# Substitutions in a nanobody against archaeal Pcc1

## Target and site

The target is the archaeal protein Pcc1, annotated as a transcription factor and known as a small subunit of the KEOPS tRNA-modifying complex. The binder is a nanobody, a single antibody domain that reaches its target mainly through three loops, CDR1 to CDR3. Every structure and every binding effect described here is computed, not measured.

Target sequence: MASCEARWVGERERAHALLSAIEADDPEMFTTELNELEDGQVELVVKVEGNSIPALQSTMDDLLACLAVAEASLDVIHD

Starting binder sequence: DVQLVESGGGLVQPGGSLRLSCAASESISSSDNMAWYRQGPGEQRELVAVILSEDFTVYADSVKGRFTISRDNAKNMVYLLMSNLRPEDTAVYYCNRYRGEPWGQGTQVTVSS

Residues are numbered sequentially along each chain as shown, not by an antibody scheme.

The site combines a target strand, Ser3 to Val9, with helical residues between Ile53 and Glu71. Much of it is apolar: Ala6, Trp8 and Val9 on the strand, and Met60, Leu64 and Leu67 on the helices. Acidic residues, among them Glu5, Asp61 and Glu71, lie around these.

In the starting model, binder CDR2 runs along the target strand. The backbones of binder Asp55, Thr57 and Tyr59 hydrogen-bond to those of target Val9, Arg7 and Glu5. Binder Phe56 and Val58 contact apolar target residues, while Tyr98 and Arg99 in CDR3 meet target Asp61.

## Tyrosine 59 to isoleucine

The takeaway for tyrosine 59 to isoleucine is that predicted binding improves. The residue sits at the end of CDR2, where its backbone hydrogen-bonds to the backbone of target Glu5. Isoleucine keeps that bond, and neither side chain makes a listed contact with the target. The contacts therefore do not explain the gain. The substitution is carried forward, and Ile59 joins the parent sequence.

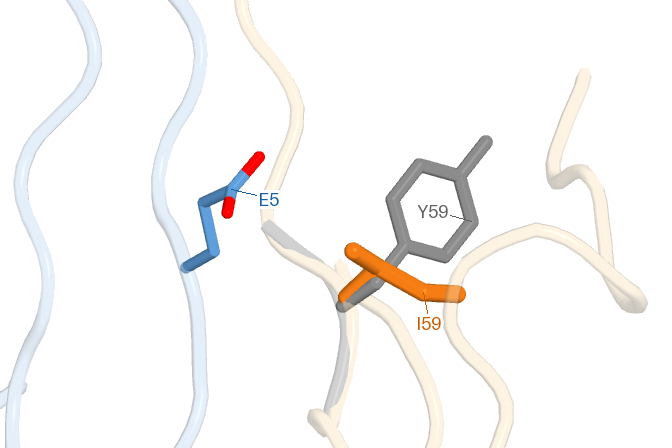
Close-up of tyrosine 59 to isoleucine, with the old side chain in gray, the new one in orange and target Glu5 in blue. Dashes in these pictures mark polar contacts in a single prediction; the text goes by what most predictions agree on, which may be fewer bonds.

## Serine 53 to arginine, in the Ile59 parent

If this binder is edited by serine 53 to arginine, it is predicted to bind the target far less strongly. Ser53, in CDR2, has no steady contact with the target. Arg53 forms a salt bridge with target Glu71, a sensible pairing of opposite charges. However, binder Asp55 loses its contact with target Val9, and Phe56 loses its contact with target Leu64. One plausible reading is that the new charge pair does not repay this lost apolar contact. The parent sequence is unchanged.

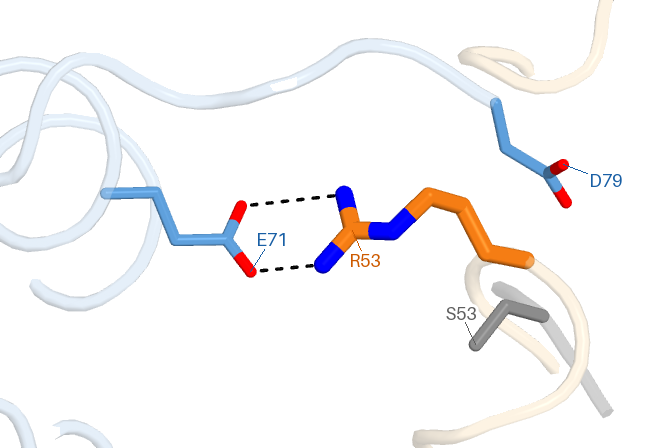
Close-up of serine 53 to arginine, with target Glu71 and Asp79.

## Phenylalanine 56 to leucine

For the binder in complex with the target, phenylalanine 56 to leucine is predicted to be an affinity-reducing change. In the parent sequence, the Phe56 ring in CDR2 touches target Trp8, Leu64 and Leu67. Leu56 still reaches Trp8 and Leu67 but loses Leu64, and neighboring Asp55 no longer contacts target Val9. Leucine is apolar too, so the loss probably reflects its smaller, non-aromatic side chain. Phe56 stays.

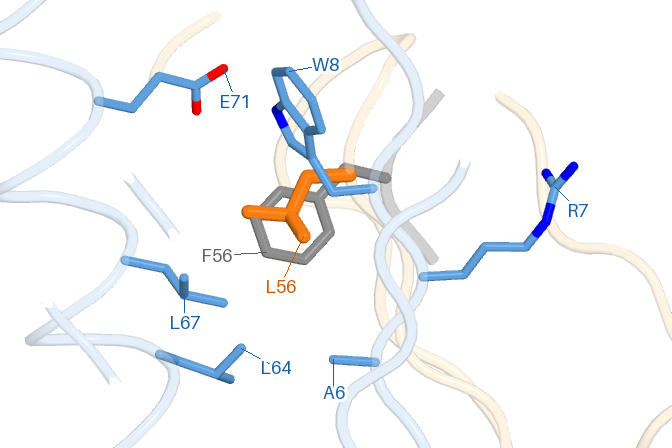
Close-up of phenylalanine 56 to leucine, with target Ala6, Arg7, Trp8, Leu64, Leu67 and Glu71.

## Valine 58 to arginine

The predicted outcome for valine 58 to arginine, with the parent sequence as the point of comparison, is a large loss. Val58, in CDR2, is a compact apolar residue in contact with target Cys4, Ala6 and Met60. For the arginine variant, the modelling gives no binding arrangement that can be trusted, so its contacts cannot be described. A long, charged side chain is likely a poor substitute for valine in these surroundings. The parent sequence keeps Val58.

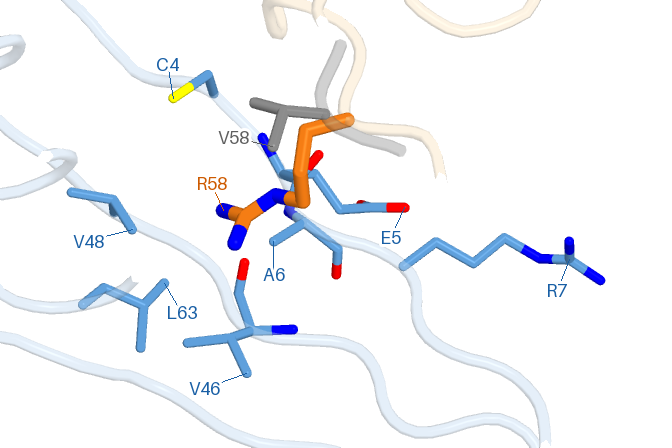
Close-up of valine 58 to arginine, with the variant laid onto the earlier design's pose and target Cys4, Glu5, Ala6, Arg7, Val46, Val48 and Leu63 drawn.

## Tyrosine 98 to glutamine

The takeaway for tyrosine 98 to glutamine is that predicted binding deteriorates sharply. Tyr98, in CDR3, hydrogen-bonds to target Asp61 and rests against Asp61 and Leu64. Gln98 retains all of these contacts, and binder Val58 even gains one with Leu64. The contact list alone thus does not account for the drop. The clearest chemical difference is the missing aromatic ring, which may matter more than the list shows. Tyr98 stays.

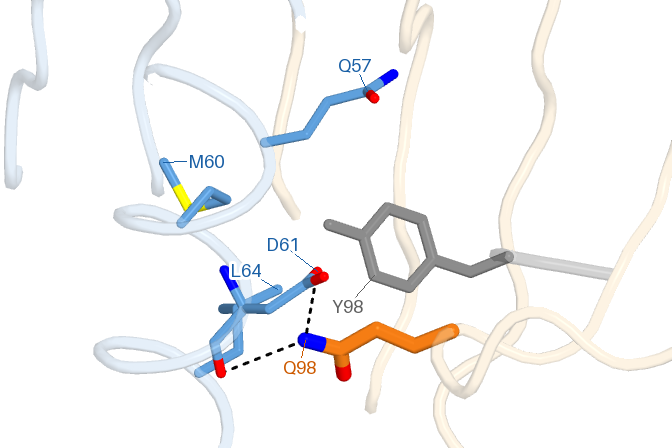
Close-up of tyrosine 98 to glutamine, with target Gln57, Met60, Asp61 and Leu64.

## Valine 58 to methionine

If this binder is edited by valine 58 to methionine, it is predicted to bind the target far less strongly. Met58 keeps the contacts with target Ala6 and Met60, loses Cys4 and gains Leu64. Binder Leu47, a framework residue, also comes to touch target Met60. Apolar character is preserved here, so charge cannot be the cause. The longer side chain may simply fit less well than compact valine. The parent sequence is unchanged.

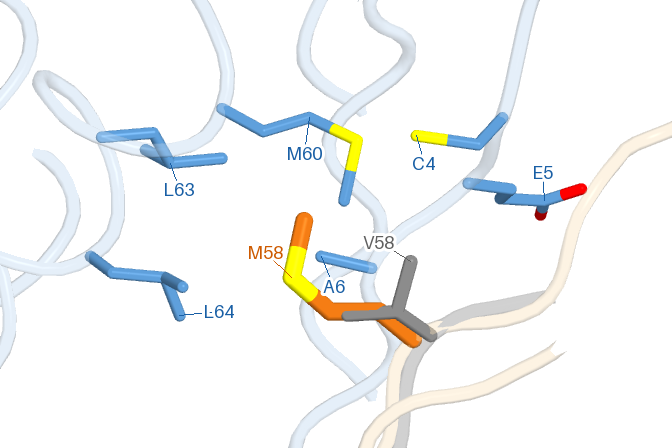
Close-up of valine 58 to methionine, with target Cys4, Glu5, Ala6, Met60, Leu63 and Leu64.

## Phenylalanine 56 to methionine

For the binder in complex with the target, phenylalanine 56 to methionine is predicted to be a strongly affinity-reducing change. Met56 still touches target Trp8 and Leu67 but gives up Leu64, and binder Asp55 again loses Val9. These are the same contact changes as with leucine 56, yet the predicted loss is larger, a difference the contacts do not explain. Both variants lack the aromatic ring, which is the likely common weakness. Phe56 stays.

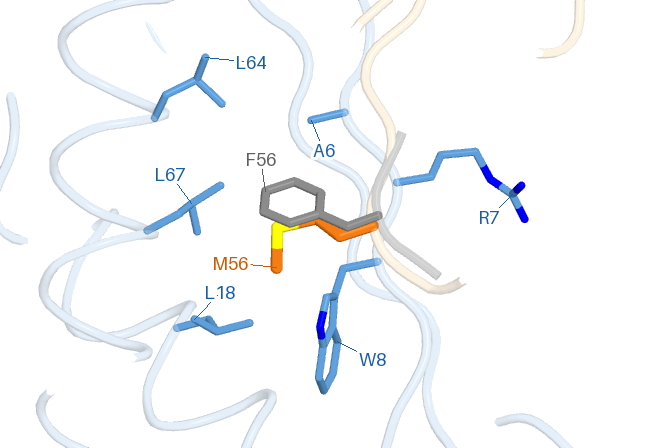
Close-up of phenylalanine 56 to methionine, with target Ala6, Arg7, Trp8, Leu18, Leu64 and Leu67.

## Asparagine 33 to tyrosine

The predicted outcome for asparagine 33 to tyrosine, with the parent sequence as the point of comparison, is a gain. Asn33, in CDR1, has no steady contact with the target. The Tyr33 side chain rests against target Leu64 and hydrogen-bonds to its backbone. Binder Tyr98 also gains a hydrogen bond to the backbone of target Asp61, while binder Leu52 loses its contact with Leu64. Tyrosine suits this spot, plausibly because it offers both an apolar ring and a polar hydroxyl. The parent sequence now carries Tyr33 and Ile59.

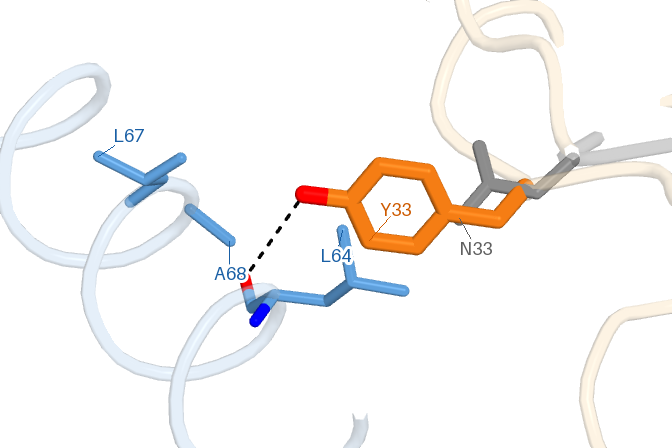
Close-up of asparagine 33 to tyrosine, with target Leu64, Leu67 and Ala68.

## Tyrosine 98 to phenylalanine

The takeaway for tyrosine 98 to phenylalanine is that predicted binding deteriorates. In the current parent, the Tyr98 side chain hydrogen-bonds to the backbones of target Gln57 and Asp61 and to the Asp61 side chain. Phe98 keeps the ring and its contacts with Asp61 and Leu64, and adds one with Met60, but it has no hydroxyl and all three hydrogen bonds disappear. Their loss probably outweighs the added apolar contact. Tyr98 stays.

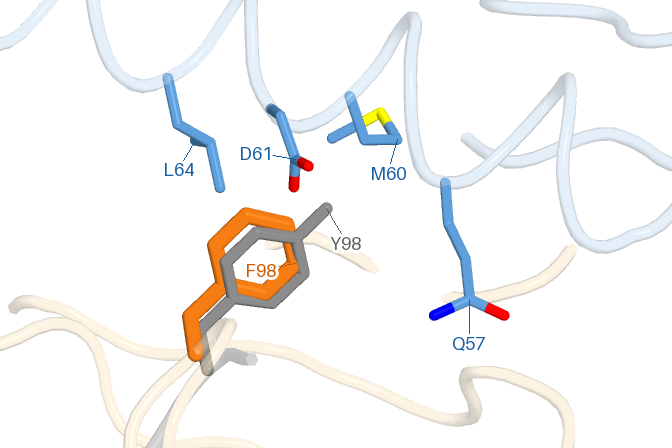
Close-up of tyrosine 98 to phenylalanine, with target Gln57, Met60, Asp61 and Leu64.

## Isoleucine 59 to leucine, in the Tyr33 parent

If this binder is edited by isoleucine 59 to leucine, it is predicted to bind the target about as strongly. The backbone hydrogen bond to target Glu5 is unchanged, and no side-chain contact appears or disappears. The two residues are similar in size and equally apolar, which fits the flat result. The substitution is not carried forward, and Ile59 stays.

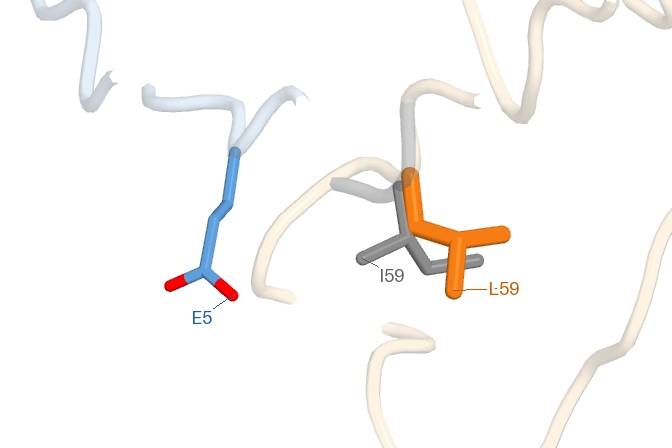
Close-up of isoleucine 59 to leucine, with target Glu5.

## Aspartate 55 to serine

For the binder in complex with the target, aspartate 55 to serine is predicted to be a roughly affinity-neutral change. Asp55, in CDR2, hydrogen-bonds through its backbone to the backbone of target Val9 and also touches that residue. Ser55 does both as well. The negative charge of aspartate has no listed partner on the target, so removing it plausibly costs little. The parent sequence keeps Asp55.

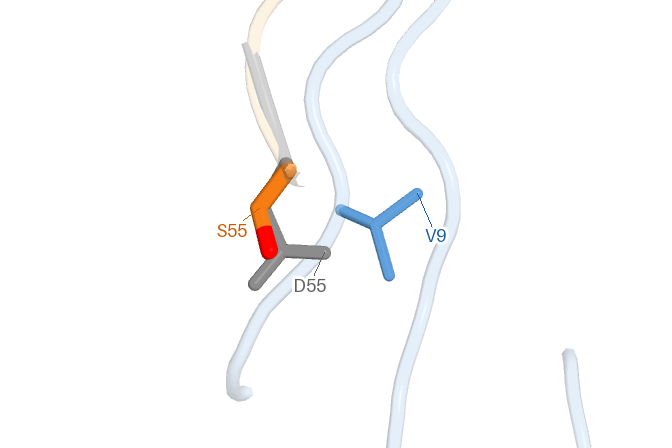
Close-up of aspartate 55 to serine, with target Val9.

## Tyrosine 98 to serine

The predicted outcome for tyrosine 98 to serine, with the parent sequence as the point of comparison, is a large loss. Ser98 has a hydroxyl but no ring, and it is much shorter. It makes only marginal contact with target Asp61, and the hydrogen bonds and the Leu64 contact are gone. Binder Tyr33 also loses its hydrogen bond to the Leu64 backbone. Serine is probably too small to span the gap that tyrosine fills. Tyr98 stays.

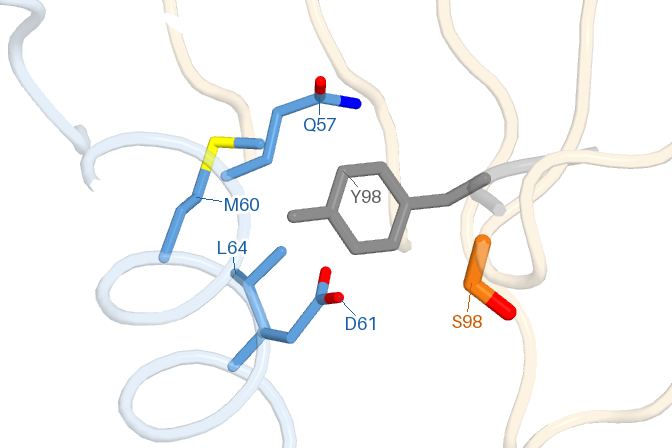
Close-up of tyrosine 98 to serine, with target Gln57, Met60, Asp61 and Leu64.

## Valine 58 to lysine

The takeaway for valine 58 to lysine is that predicted binding deteriorates sharply. Valine's contacts with target Cys4, Ala6 and Met60 cannot be compared with lysine's, because the variant's modelled placement is too uncertain to read. As with arginine, a long, charged side chain replaces a short apolar one, a likely mismatch with these neighbors. Val58 stays.

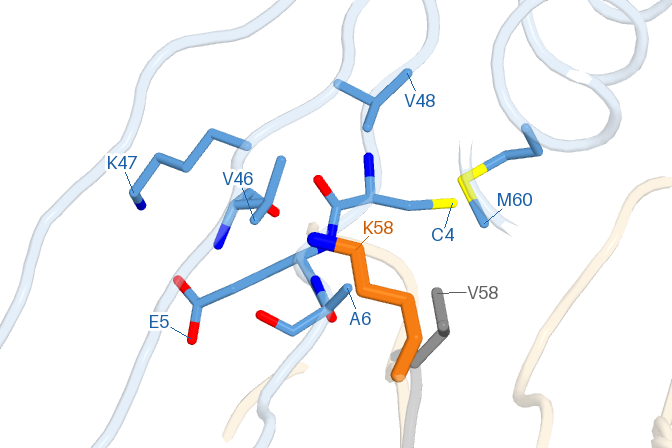
Close-up of valine 58 to lysine, with the variant laid onto the earlier design's pose and target Cys4, Glu5, Ala6, Val46, Lys47, Val48 and Met60 drawn.

## Isoleucine 59 to alanine

If this binder is edited by isoleucine 59 to alanine, it is predicted to bind the target less strongly. Ala59 preserves the backbone hydrogen bond to target Glu5, so the listed contacts do not explain the loss. Alanine is much smaller than isoleucine or leucine, which suggests that some apolar bulk is useful here even without a listed side-chain contact. Ile59 stays.

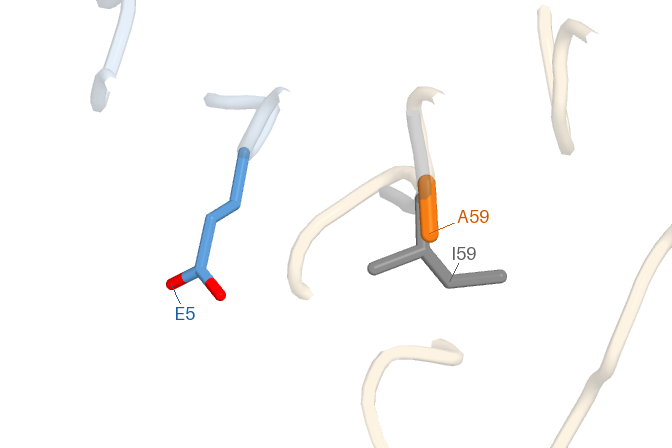
Close-up of isoleucine 59 to alanine, with target Glu5.

## Serine 53 to arginine, in the Tyr33 and Ile59 parent

For the binder in complex with the target, serine 53 to arginine is predicted to be an affinity-enhancing change in this parent. Arg53 again forms a salt bridge with target Glu71, where Ser53 has no steady contact. This time no other contact is lost. The earlier test of the same substitution differs only in having Asn33 instead of Tyr33, so the effect depends on that background, although the contacts do not show how. The parent sequence now carries Tyr33, Arg53 and Ile59.

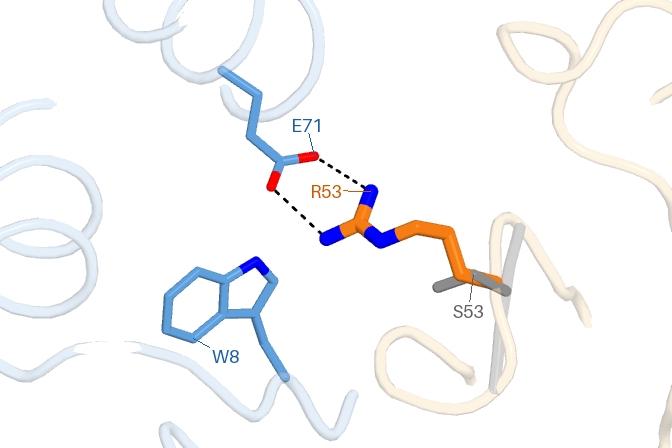
Close-up of serine 53 to arginine, with target Trp8 and Glu71.

## Isoleucine 59 to leucine, in the Arg53 parent

The predicted outcome for isoleucine 59 to leucine, with the parent sequence as the point of comparison, is a wash. The backbone hydrogen bond to target Glu5 persists, and no other contact changes. With Arg53 present, as without it, these two similar apolar side chains appear interchangeable. Ile59 stays.

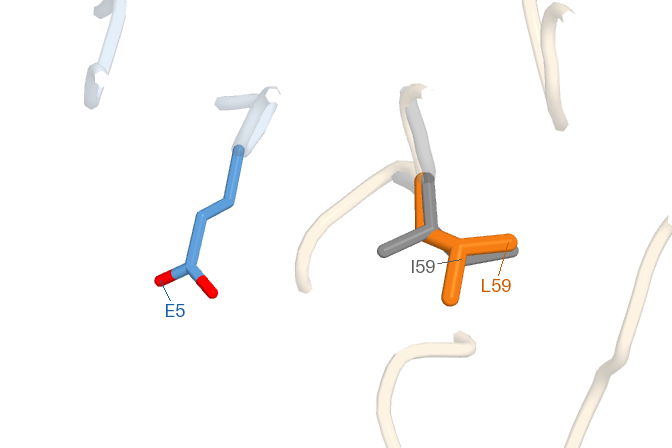
Close-up of isoleucine 59 to leucine, with target Glu5.

## Tyrosine 98 to asparagine

The takeaway for tyrosine 98 to asparagine is that predicted binding deteriorates sharply. Tyr98 now touches target Met60, Asp61 and Leu64, and hydrogen-bonds to Asp61 and to the backbones of Gln57 and Asp61. Asn98 keeps no steady contact at all. Binder Tyr33 also loses its contact with target Ala68, and binder Lys64 comes near target Lys47, a pairing of like charges. Asparagine is polar but short and ringless, a likely reason for the collapse of these contacts. Tyr98 stays.

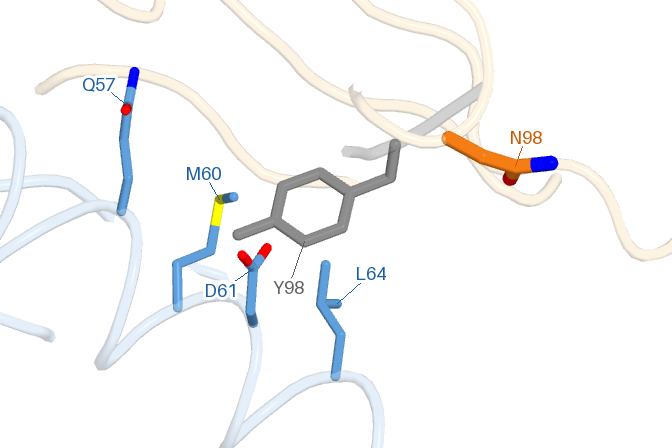
Close-up of tyrosine 98 to asparagine, with target Gln57, Met60, Asp61 and Leu64.

## Arginine 53 to lysine

If this binder is edited by arginine 53 to lysine, it is predicted to bind the target less strongly. Lys53 keeps the positive charge and the salt bridge with target Glu71, so the contacts do not separate the two residues. Arginine's larger charged group may suit the position better. Arg53 stays.

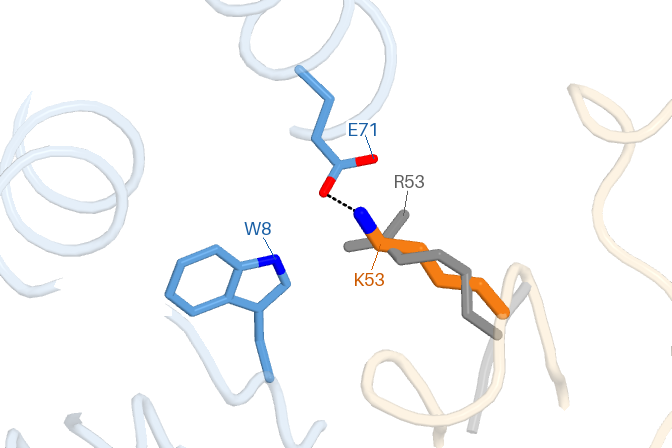
Close-up of arginine 53 to lysine, with target Trp8 and Glu71.

## The best design

The best design carries three substitutions relative to the start: asparagine 33 to tyrosine, serine 53 to arginine and tyrosine 59 to isoleucine. It is predicted to bind far better than the starting sequence, and its modelled interface is a confident one.

Best binder sequence: DVQLVESGGGLVQPGGSLRLSCAASESISSSDYMAWYRQGPGEQRELVAVILREDFTVIADSVKGRFTISRDNAKNMVYLLMSNLRPEDTAVYYCNRYRGEPWGQGTQVTVSS

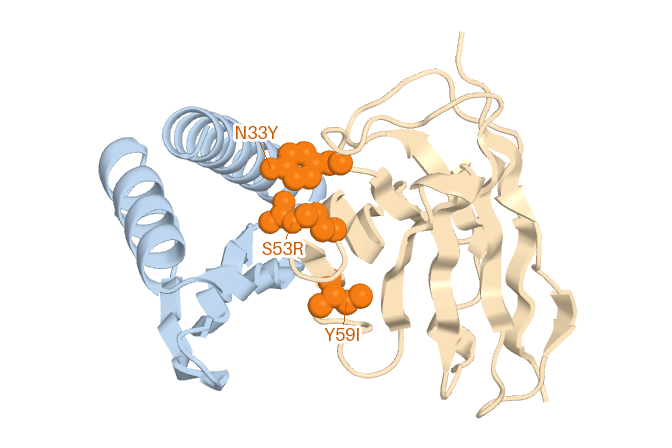
The whole final complex, with the target in pale blue, the binder in pale orange and the side chains that differ from the start shown as orange spheres.

## What this target wants from a binder

The predictions favor a CDR2 that pairs with the target strand through its backbone, with the side chains chosen to suit their neighbors. Position 58 calls for compact valine beside target Cys4, Ala6 and Met60; the longer residues tried, charged or not, are all predicted to be much worse. Position 56 favors phenylalanine against target Trp8 and Leu67, and flexible apolar replacements fall short. Position 59 favors a mid-sized apolar residue, isoleucine or leucine, over alanine. Position 55 tolerates either aspartate or serine.

On the helical side, tyrosine 98 is the most thoroughly tested choice. Phenylalanine lacks its hydroxyl, while glutamine, serine and asparagine lack its ring, and every one of these is predicted to weaken binding. The position seems to need both features, to meet target Asp61, Leu64 and the nearby backbone. Tyrosine at position 33 adds a similar mixed contact at Leu64 and Ala68, though no other replacement is tested there.

Arginine at position 53 can pair with target Glu71, and is predicted to be better than lysine. Its benefit appears only with Tyr33 in place, so a new charge pair is best judged in the background that will carry it. The broader caution is that a preserved contact does not guarantee preserved binding: glutamine 98, alanine 59 and lysine 53 all keep their listed contacts and are still predicted to lose.